# Side-chain changes in a minibinder against a TNT 1-94 Pol polyprotein

A tyrosine, the only aromatic residue of the site, lies among three glutamates on a helix of the target, the retrovirus-related Pol polyprotein from transposon TNT 1-94 of Benincaseae. The sequence used may represent a single domain. All structures and binding effects described here were predicted by computation, and none was measured.

Target sequence: MVTTKFEIERFNGGGDFTLWAKRIQAILSSQNALKDIQDPKNLPATMNEVDKQSMEETTYEILILNITDNVLRQVINENTTYEICEKLTALYDKKDLPSKLYMREKLFSFKMNQSKTLNENLDEFKKLTNEFNQLGEKLRAESEAAIFINSLHDTYKEVKSTLKYGRESVLVDVVITALKSKELELQLEEKNA

Starting binder sequence: SKEFDRRFARLKKRIVEVLERLIPKVKNEELRLNLKVLLKLLKNENLRAKVVARIALGFGERVFEKFPPEKVPEEEREEYEEVQRLMEELKAIQ

A model of the two together, with the target as the first chain:
Amino acid sequence: MVTTKFEIERFNGGGDFTLWAKRIQAILSSQNALKDIQDPKNLPATMNEVDKQSMEETTYEILILNITDNVLRQVINENTTYEICEKLTALYDKKDLPSKLYMREKLFSFKMNQSKTLNENLDEFKKLTNEFNQLGEKLRAESEAAIFINSLHDTYKEVKSTLKYGRESVLVDVVITALKSKELELQLEEKNA
Amino acid sequence: SKEFDRRFARLKKRIVEVLERLIPKVKNEELRLNLKVLLKLLKNENLRAKVVARIALGFGERVFEKFPPEKVPEEEREEYEEVQRLMEELKAIQ
Repeated sequence: MVTTKFEIERFNGGGDFTLWAKRIQAILSSQNALKDIQDPKNLPATMNEVDKQSMEETTYEILILNITDNVLRQVINENTTYEICEKLTALYDKKDLPSKLYMREKLFSFKMNQSKTLNENLDEFKKLTNEFNQLGEKLRAESEAAIFINSLHDTYKEVKSTLKYGRESVLVDVVITALKSKELELQLEEKNA
Repeated sequence: SKEFDRRFARLKKRIVEVLERLIPKVKNEELRLNLKVLLKLLKNENLRAKVVARIALGFGERVFEKFPPEKVPEEEREEYEEVQRLMEELKAIQ
């Protein structure tokens, strides 16, 4: 067992937990112990008790050596390494429910800014959908289109009504095409004035 | 080895007895919590004695470094020094 050679920087509770967790997973993988911090039902049924105990002891030591004493105090009452890892994730993983709810609220409340061009509004919308997806939430294409249609400024009220209450699902590309056609229509109306 | 496990069990029993008497008397909250962690580590029955000893010695060394006996209130000091001495005996058999 080569535990002392993997003590680079201990997790103190305030650093990048995701990065630290990935380093721990890499260390555990190199020791053939990564399965010990996964759901116990994923362990091979044929694994004997001596091997399970050896793996648990290896993993426990690696975890304890790579957290500071203030973090150790938070997890000392957990009985297994799997439970320790779940507790650490619950305490320190910042991909939590409030962050997801904030991003969801921001995306679903998006409205076009009339002082910006169609392309500028589209770029802003795509930025928000990308940020939403980066939190591990997958946005369906139909849902993306529905959110975008709902964001349309009153200038596009006719297009919004047609697309929103049409009988067929639409995608964002169809919405953009309809909006560009409407802009041309409005420009022609100005010229005939 | 079996000899190490036997010596560990004797030292652990003595350390645990002193810690159980000492912890309720400790006024400094951080030190009291650290001694509770040391007690919990030593009482872990799910790990081999050699692993428990290695982890408990590392943790204990950091506690005594941060809280030297001369900085602990006089009424706690004798038992605290006893824990330290017993931990040094444990280190010596490793």

The 94-residue minibinder faced the target with its second and third helices and the loop between them. Each round altered the reference, meaning the best design up to that point, and was compared with it. Changes always refer to binder residues.

## Round 1. Arg48Ile

The Arg48Ile variant was predicted to be a far worse binder than the reference, still the starting design. Arg48, in the loop, had packed against target Glu57, formed a salt bridge with it and hydrogen-bonded to it through the backbone. With isoleucine, no reliable pose emerged. A short, branched hydrocarbon cannot pair with a carboxylate, so the lost charge was a likely cause.

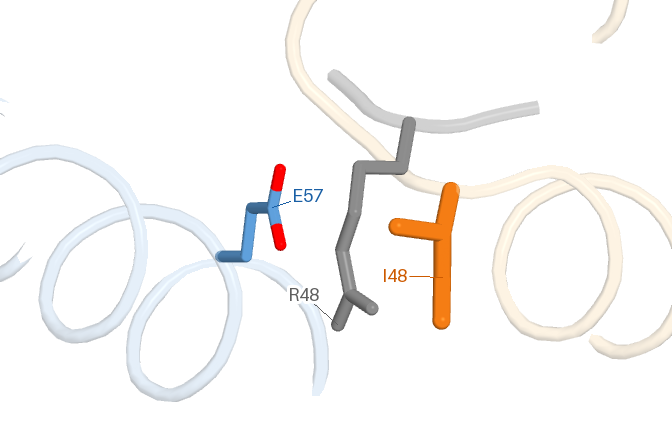
Arg48Ile beside target Glu57, with the old side chain in gray, the new one in orange and target residues in blue. Dashes in these pictures mark polar contacts in a single prediction; the text follows the consensus of the predictions, so the two can differ.

## Round 2. Arg54Asp

Arg54Asp appeared to hurt predicted binding severely. Arg54, on helix 3, had formed a salt bridge with target Glu61, and the variant could not be placed on the target with confidence. Aspartate presumably turned attraction into repulsion along this acidic stretch.

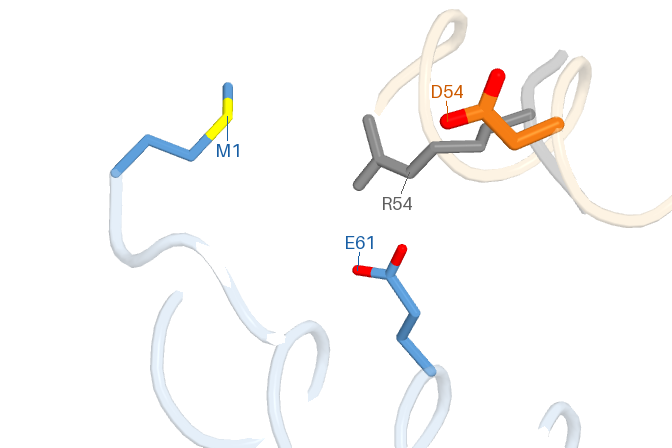
Arg54Asp with target Met1 and Glu61.

## Round 3. Asn44His

As a result of Asn44His, predicted affinity was neither gained nor lost. The loop asparagine had only grazed target Tyr60, whereas histidine packed against it. The added contact brought no evident benefit, and Asn44 was retained.

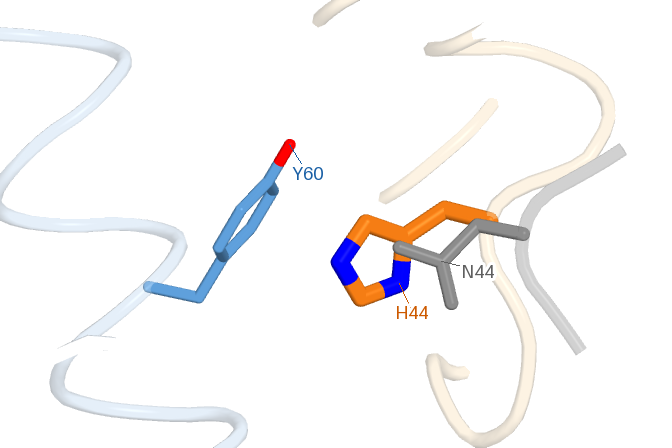
Asn44His next to target Tyr60.

## Round 4. Phe59Glu and Arg62Met

With Phe59Glu and Arg62Met together, the modelled association was weaker than in the reference. On helix 3, Phe59 had packed against target Asp69 and Leu72, while Arg62 had formed a salt bridge with Asp69 despite lying near the positive target Arg10. The variant's pose was uncertain. Either placing an acid beside Asp69 and Leu72 or removing the salt bridge could have been responsible.

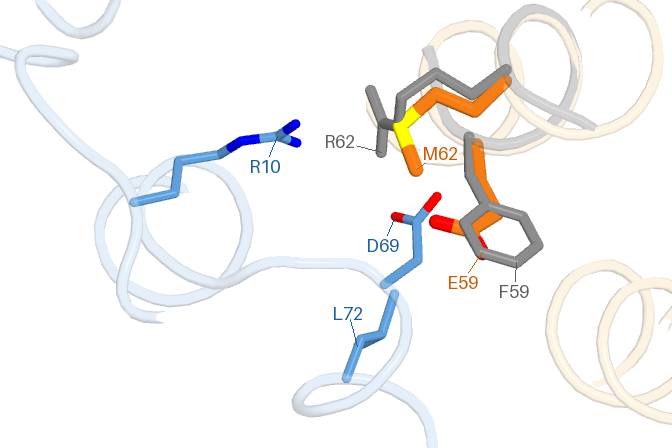
Phe59Glu and Arg62Met laid onto the earlier design's pose, with target Arg10, Asp69 and Leu72.

## Round 5. Leu47Arg and Phe59Leu

The variant carrying Leu47Arg and Phe59Leu looked like a better binder in the predictions and became the reference. In the loop, Arg47 preserved the leucine's packing against target Glu57 and Tyr60 and added a salt bridge to Glu56. Arginine suits such a surface because its aliphatic stem can pack while its tip pairs with an acid. On helix 3, Leu59 kept contact with target Leu72 and exchanged Asp69 for Ile64, a more hydrophobic neighbor. Neither change was tested alone, so the credit could not be divided.

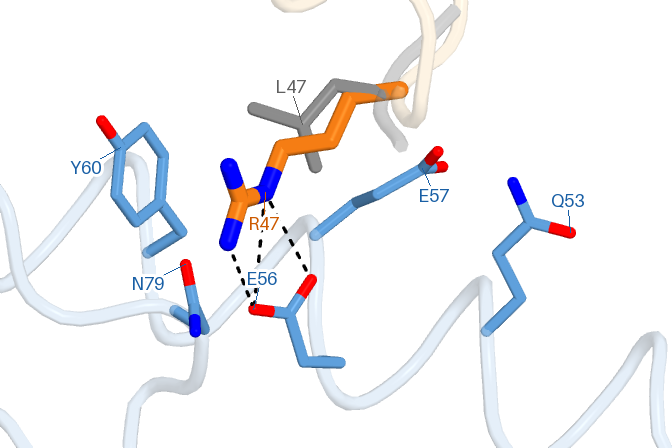
Leu47Arg with target Gln53, Glu56, Glu57, Tyr60 and Asn79.

## Round 6. Arg62Leu

Arg62Leu seemed to impair binding in the model. Arg62, on helix 3, had lain against target Arg10, hydrogen-bonded to the backbone of Leu65 and Ile67, and formed a salt bridge with Asp69. Leucine made only glancing contact with Arg10 and Asp69, and binder Lys66 paired with Asp69 instead. The arginine's polar bonds apparently outweighed the cost of a nearby like charge.

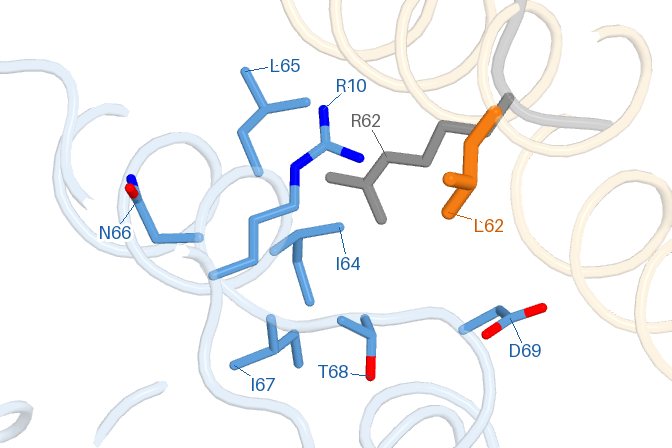
Arg62Leu with target Arg10 and the stretch from Ile64 to Asp69.

## Round 7. Leu41Gly

Leu41Gly caused a large loss of predicted affinity. Leu41, on helix 2, had packed against target Tyr60, with which glycine made no lasting contact. Binder Lys40 traded packing on target Asn77 for a hydrogen bond, and binder Arg62 gained one to the backbone of target Ile64, without compensating. Glycine probably left the tyrosine uncovered and may also have loosened the helix.

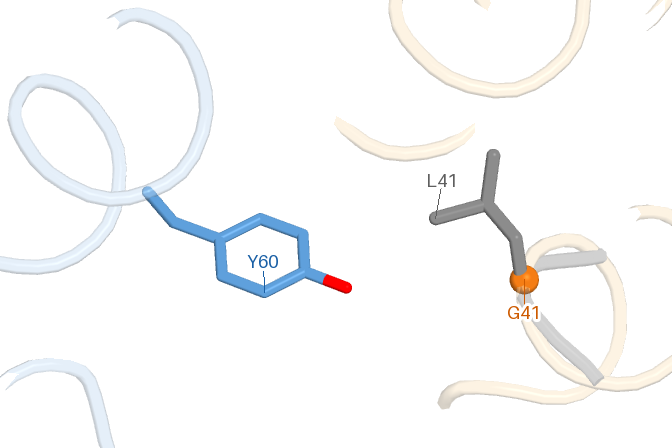
Leu41Gly opposite target Tyr60.

## Round 8. Asn34His

In the Asn34His variant, computed binding was weaker than in the reference. Asn34, on helix 2, had packed against target Asp69 and hydrogen-bonded to Arg73. Histidine kept the packing but not the hydrogen bond, suggesting that its bulkier ring fitted less well between these charged residues.

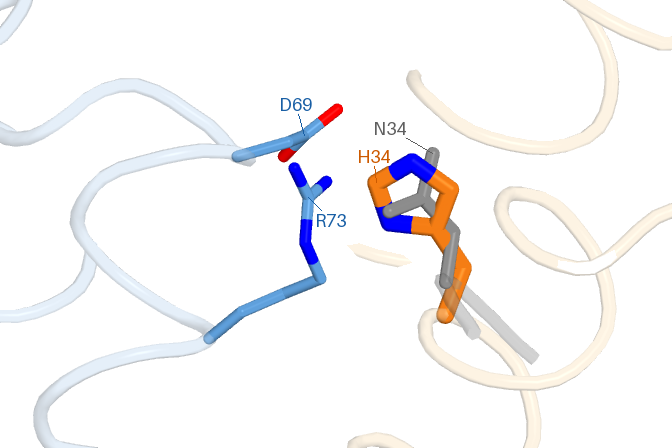
Asn34His with target Asp69 and Arg73.

## Round 9. Leu33Phe

The Leu33Phe variant was modelled as a better binder and replaced the reference. On helix 2, leucine had packed only against target Arg73, whereas phenylalanine also reached Leu72. Binder Glu29 gained a salt bridge with Arg73, and binder Leu59 gained contact with target Leu65. Meanwhile, binder Asn34 and Val37 lost their contacts with Arg73, and binder Lys40 no longer packed on target Asn77. The broad ring plausibly covered this partly hydrophobic surface well enough to offset those losses.

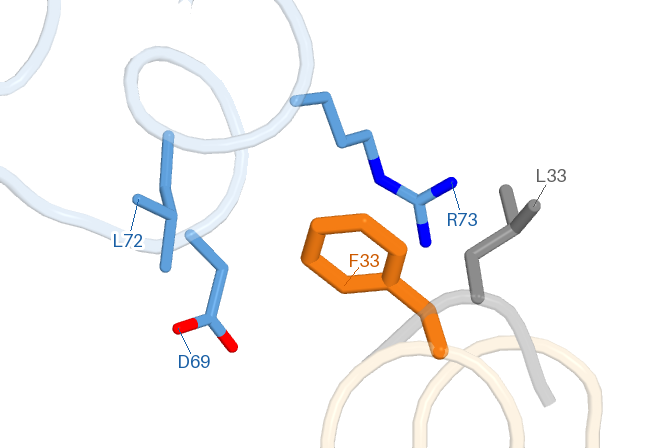
Leu33Phe with target Asp69, Leu72 and Arg73.

## Round 10. Arg62Glu

Arg62Glu was predicted to damage binding greatly. In the reference, this helix 3 arginine had packed against target Arg10 and Leu65 and hydrogen-bonded to the Leu65 backbone. Glutamate replaced the like-charge encounter with a salt bridge to Arg10, but it cannot donate a hydrogen bond to a backbone carbonyl. Although binder Phe33 gained contact with target Asp69, binder Glu29, Val37 and Leu59 lost contact with target Arg73, Ile76 and Ile64, respectively. Together with Arg62Leu, this suggested that bonding to the backbone mattered more than complementing Arg10.

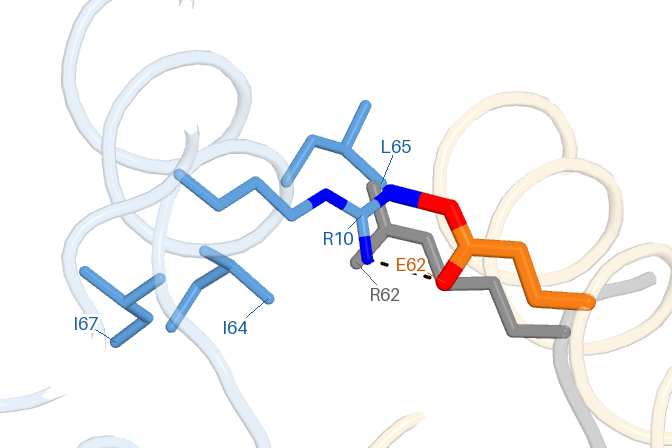
Arg62Glu with target Arg10, Ile64, Leu65 and Ile67.

## Round 11. Phe33Met and Ile55Leu

Predicted affinity fell as a result of Phe33Met and Ile55Leu. On helix 2, methionine gave up the ring's packing against target Leu72 and scarcely reached Arg73. On helix 3, Leu55 kept the isoleucine's contacts with target Tyr60 and Glu61 and added Ile64 and Leu65. Binder Asn34 and Val37 returned to target Arg73, while binder Glu29 lost its salt bridge there. Wider packing at position 55 thus did not ensure a better design, although the two effects could not be separated.

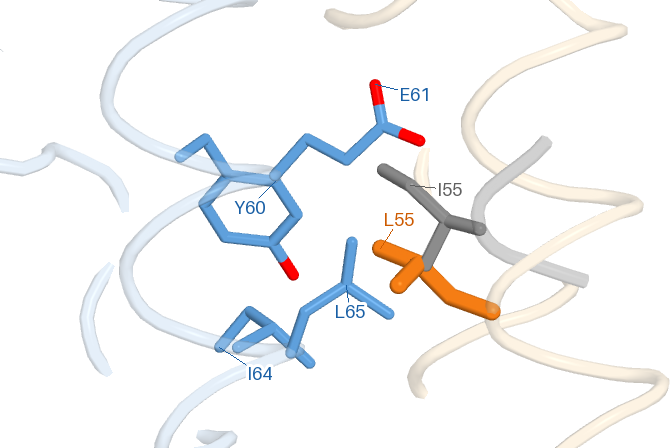
Ile55Leu with target Tyr60, Glu61, Ile64 and Leu65.

## Round 12. Leu41His

In the Leu41His variant, the modelled association was stronger, and this design became the reference. Leu41, on helix 2, had by then only brushed target Tyr60, whereas histidine both packed against it and hydrogen-bonded to it. A polar ring can complement tyrosine's ring and hydroxyl at once, which may explain the order of histidine, leucine and glycine here.

Binder Phe33 also reached target Ile76, and binder Lys40 exchanged packing on Ile76 for hydrogen bonds to the backbone of Ile76 and Glu78. Binder Val37 lost contact with target Leu72, and binder Arg62 lost its bond to the target Leu65 backbone.

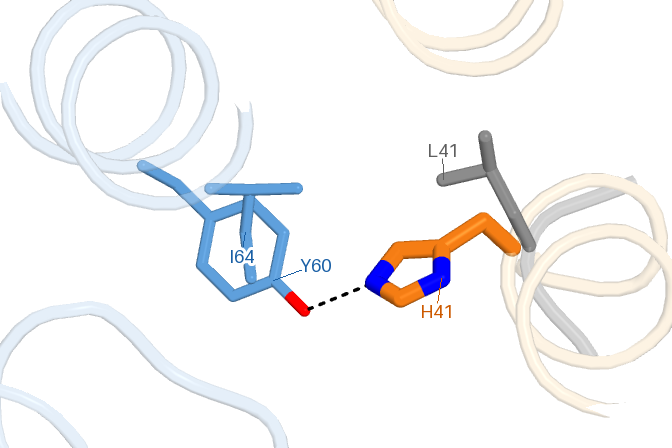
Leu41His with target Tyr60 and Ile64.

## Round 13. Asn46Glu

The Asn46Glu variant looked like a worse binder by computation. The backbone of Asn46, in the loop, had hydrogen-bonded to target Gln53, while glutamate made only marginal contact with Gln53 and Glu57. Binder Lys40 also replaced Phe33 in packing against target Ile76. An added negative charge near the target's glutamates may have displaced the loop.

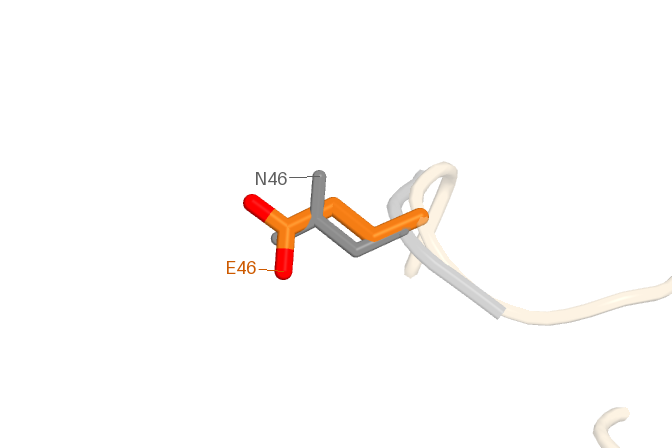
Close-up of Asn46Glu, with no target residue near enough to be drawn.

## Round 14. Glu30Ile and Phe33His

Glu30Ile and Phe33His, both on helix 2, together appeared very harmful to predicted binding. Ile30 removed a like charge near target Asp69 but hardly reached Arg73. His33 retained only Arg73 of the phenylalanine's partners, losing target Leu72 and Ile76. Binder Asn34 gained contacts with target Asp69 and Arg73, but the salt bridge from binder Glu29 disappeared. A smaller, polar ring probably suited the hydrophobic patch poorly, although Ile30 may have contributed.

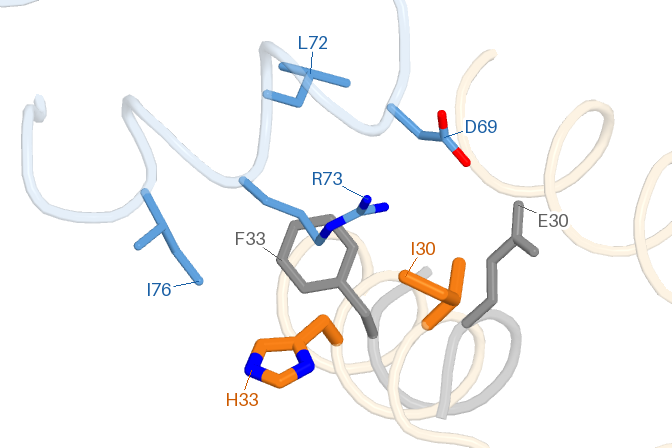
Phe33His and Glu30Ile with target Asp69, Leu72, Arg73 and Ile76.

## Round 15. Phe33Met

Phe33Met alone led to a loss of computed affinity. Methionine packed against target Arg73 but missed Leu72 and Ile76. As in round 14, binder Asn34 gained contacts, while binder Glu29 lost its salt bridge and binder Leu59 left target Leu65. This change might therefore have sufficed for the decline in round 11. With leucine, histidine and methionine all in poorer designs, position 33 seemed to favor a large, nonpolar ring.

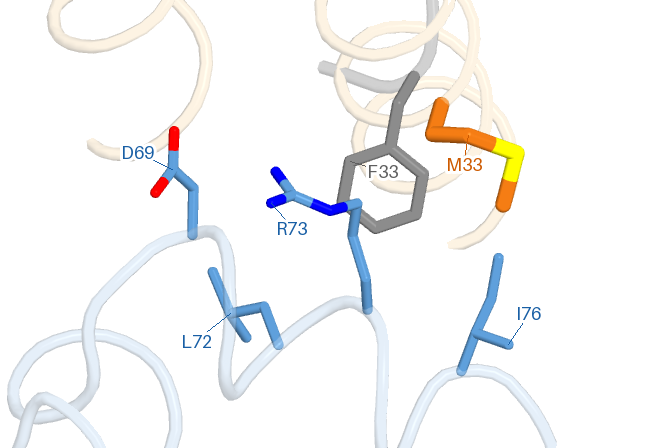
Phe33Met with target Asp69, Leu72, Arg73 and Ile76.

## Round 16. Arg47Lys

In the Arg47Lys variant, predicted binding was much weaker than in the reference. Lysine preserved the loop's packing against target Glu57 and Tyr60 but lost both the salt bridge to Glu56 and a hydrogen bond to the Asn79 backbone. Binder Phe33 also lost target Leu72 and Ile76. Positive charge alone was apparently insufficient, perhaps because only arginine's longer, forked side chain could span both polar partners.

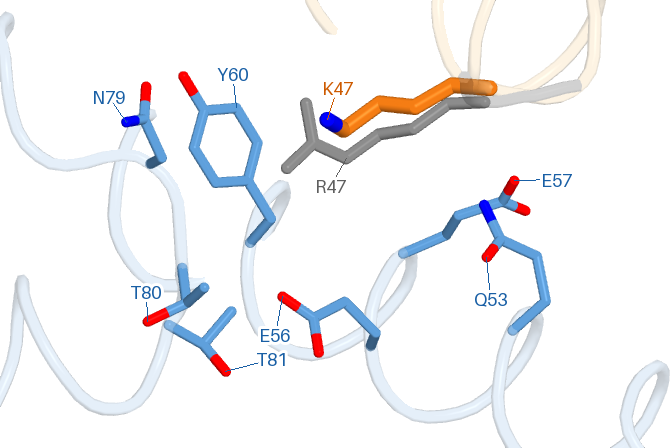
Arg47Lys with target Gln53, Glu56, Glu57, Tyr60, Asn79, Thr80 and Thr81.

## Round 17. Ile55Tyr

The Ile55Tyr variant was predicted to be a much poorer binder. Ile55, on helix 3, had packed against target Tyr60 and Glu61, and with tyrosine no dependable pose was obtained. The large ring may not have fitted a space that could accommodate isoleucine or leucine.

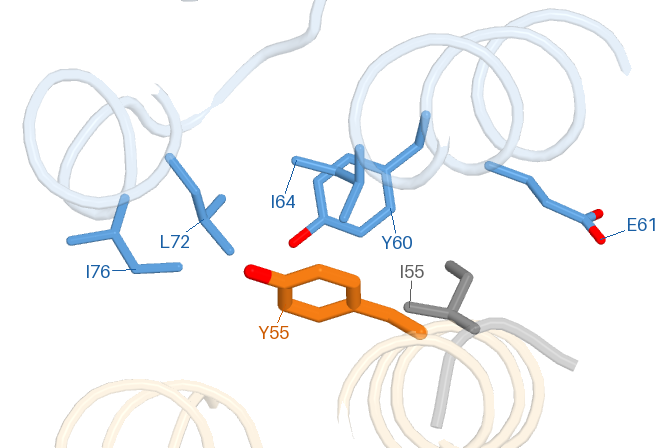
Ile55Tyr with target Tyr60, Glu61, Ile64, Leu72 and Ile76.

## Round 18. Glu29Arg and Asn46Thr

Glu29Arg and Asn46Thr together seemed to weaken modelled binding sharply. On helix 2, Arg29 lost the glutamate's salt bridge to target Arg73 and found no stable partner. In the loop, Thr46 kept the backbone hydrogen bond to target Gln53. Binder Phe33, Lys40 and Leu59 lost contact with target Leu72, Glu78 and Leu65, respectively. The charge reversal offered the simpler explanation, but an effect of threonine on the loop could not be excluded.

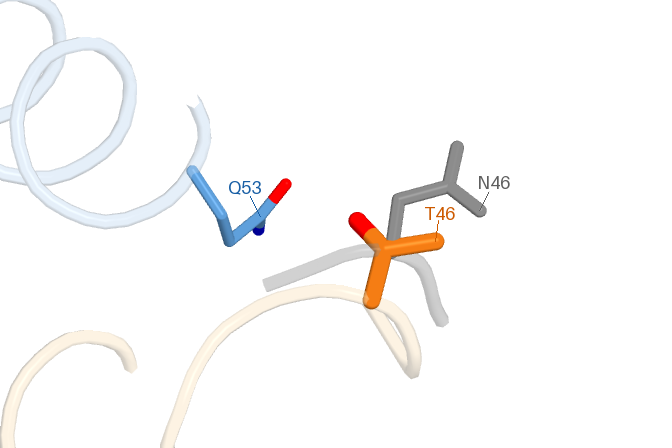
Asn46Thr beside target Gln53.

## The resulting design

The best design overall came from round 12 and carried Leu33Phe, Leu41His, Leu47Arg and Phe59Leu. It was predicted to bind far better than the starting design, with a confidently modelled interface.

Final binder sequence: SKEFDRRFARLKKRIVEVLERLIPKVKNEELRFNLKVLLKHLKNENRRAKVVARIALGLGERVFEKFPPEKVPEEEREEYEEVQRLMEELKAIQ

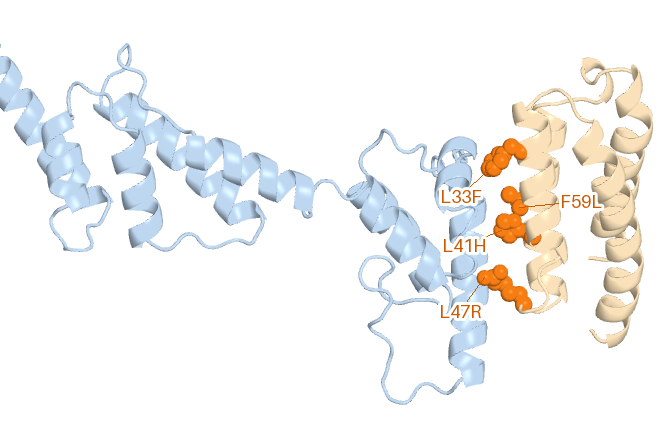
The whole final complex, with the target in pale blue, the binder in pale orange and side chains that differ from the start as orange spheres.

## What the predictions favored at this site

The predictions favored arginines at binder positions 47, 48 and 54, facing target Glu56, Glu57 and Glu61, respectively. Binder Arg62 was also preferred, apparently for its bonds to the target backbone and Asp69. Around target Tyr60, the best arrangement was histidine at binder position 41 and a compact aliphatic residue at 55. Phenylalanine at 33 best covered target Leu72, Arg73 and Ile76, supported by binder Glu29 pairing with Arg73. Binder Leu59 packed against target Ile64 and Leu65, though its benefit was never isolated, and asparagine was preferred at 34 and 46.

The predictions disfavored acids at binder positions 46, 54 and 62, hydrocarbon replacements for Arg48 or Arg62, lysine at 47, glycine at 41, tyrosine at 55 and smaller side chains at 33. Adding a contact or relieving a like-charge encounter was not in itself enough to improve predicted binding.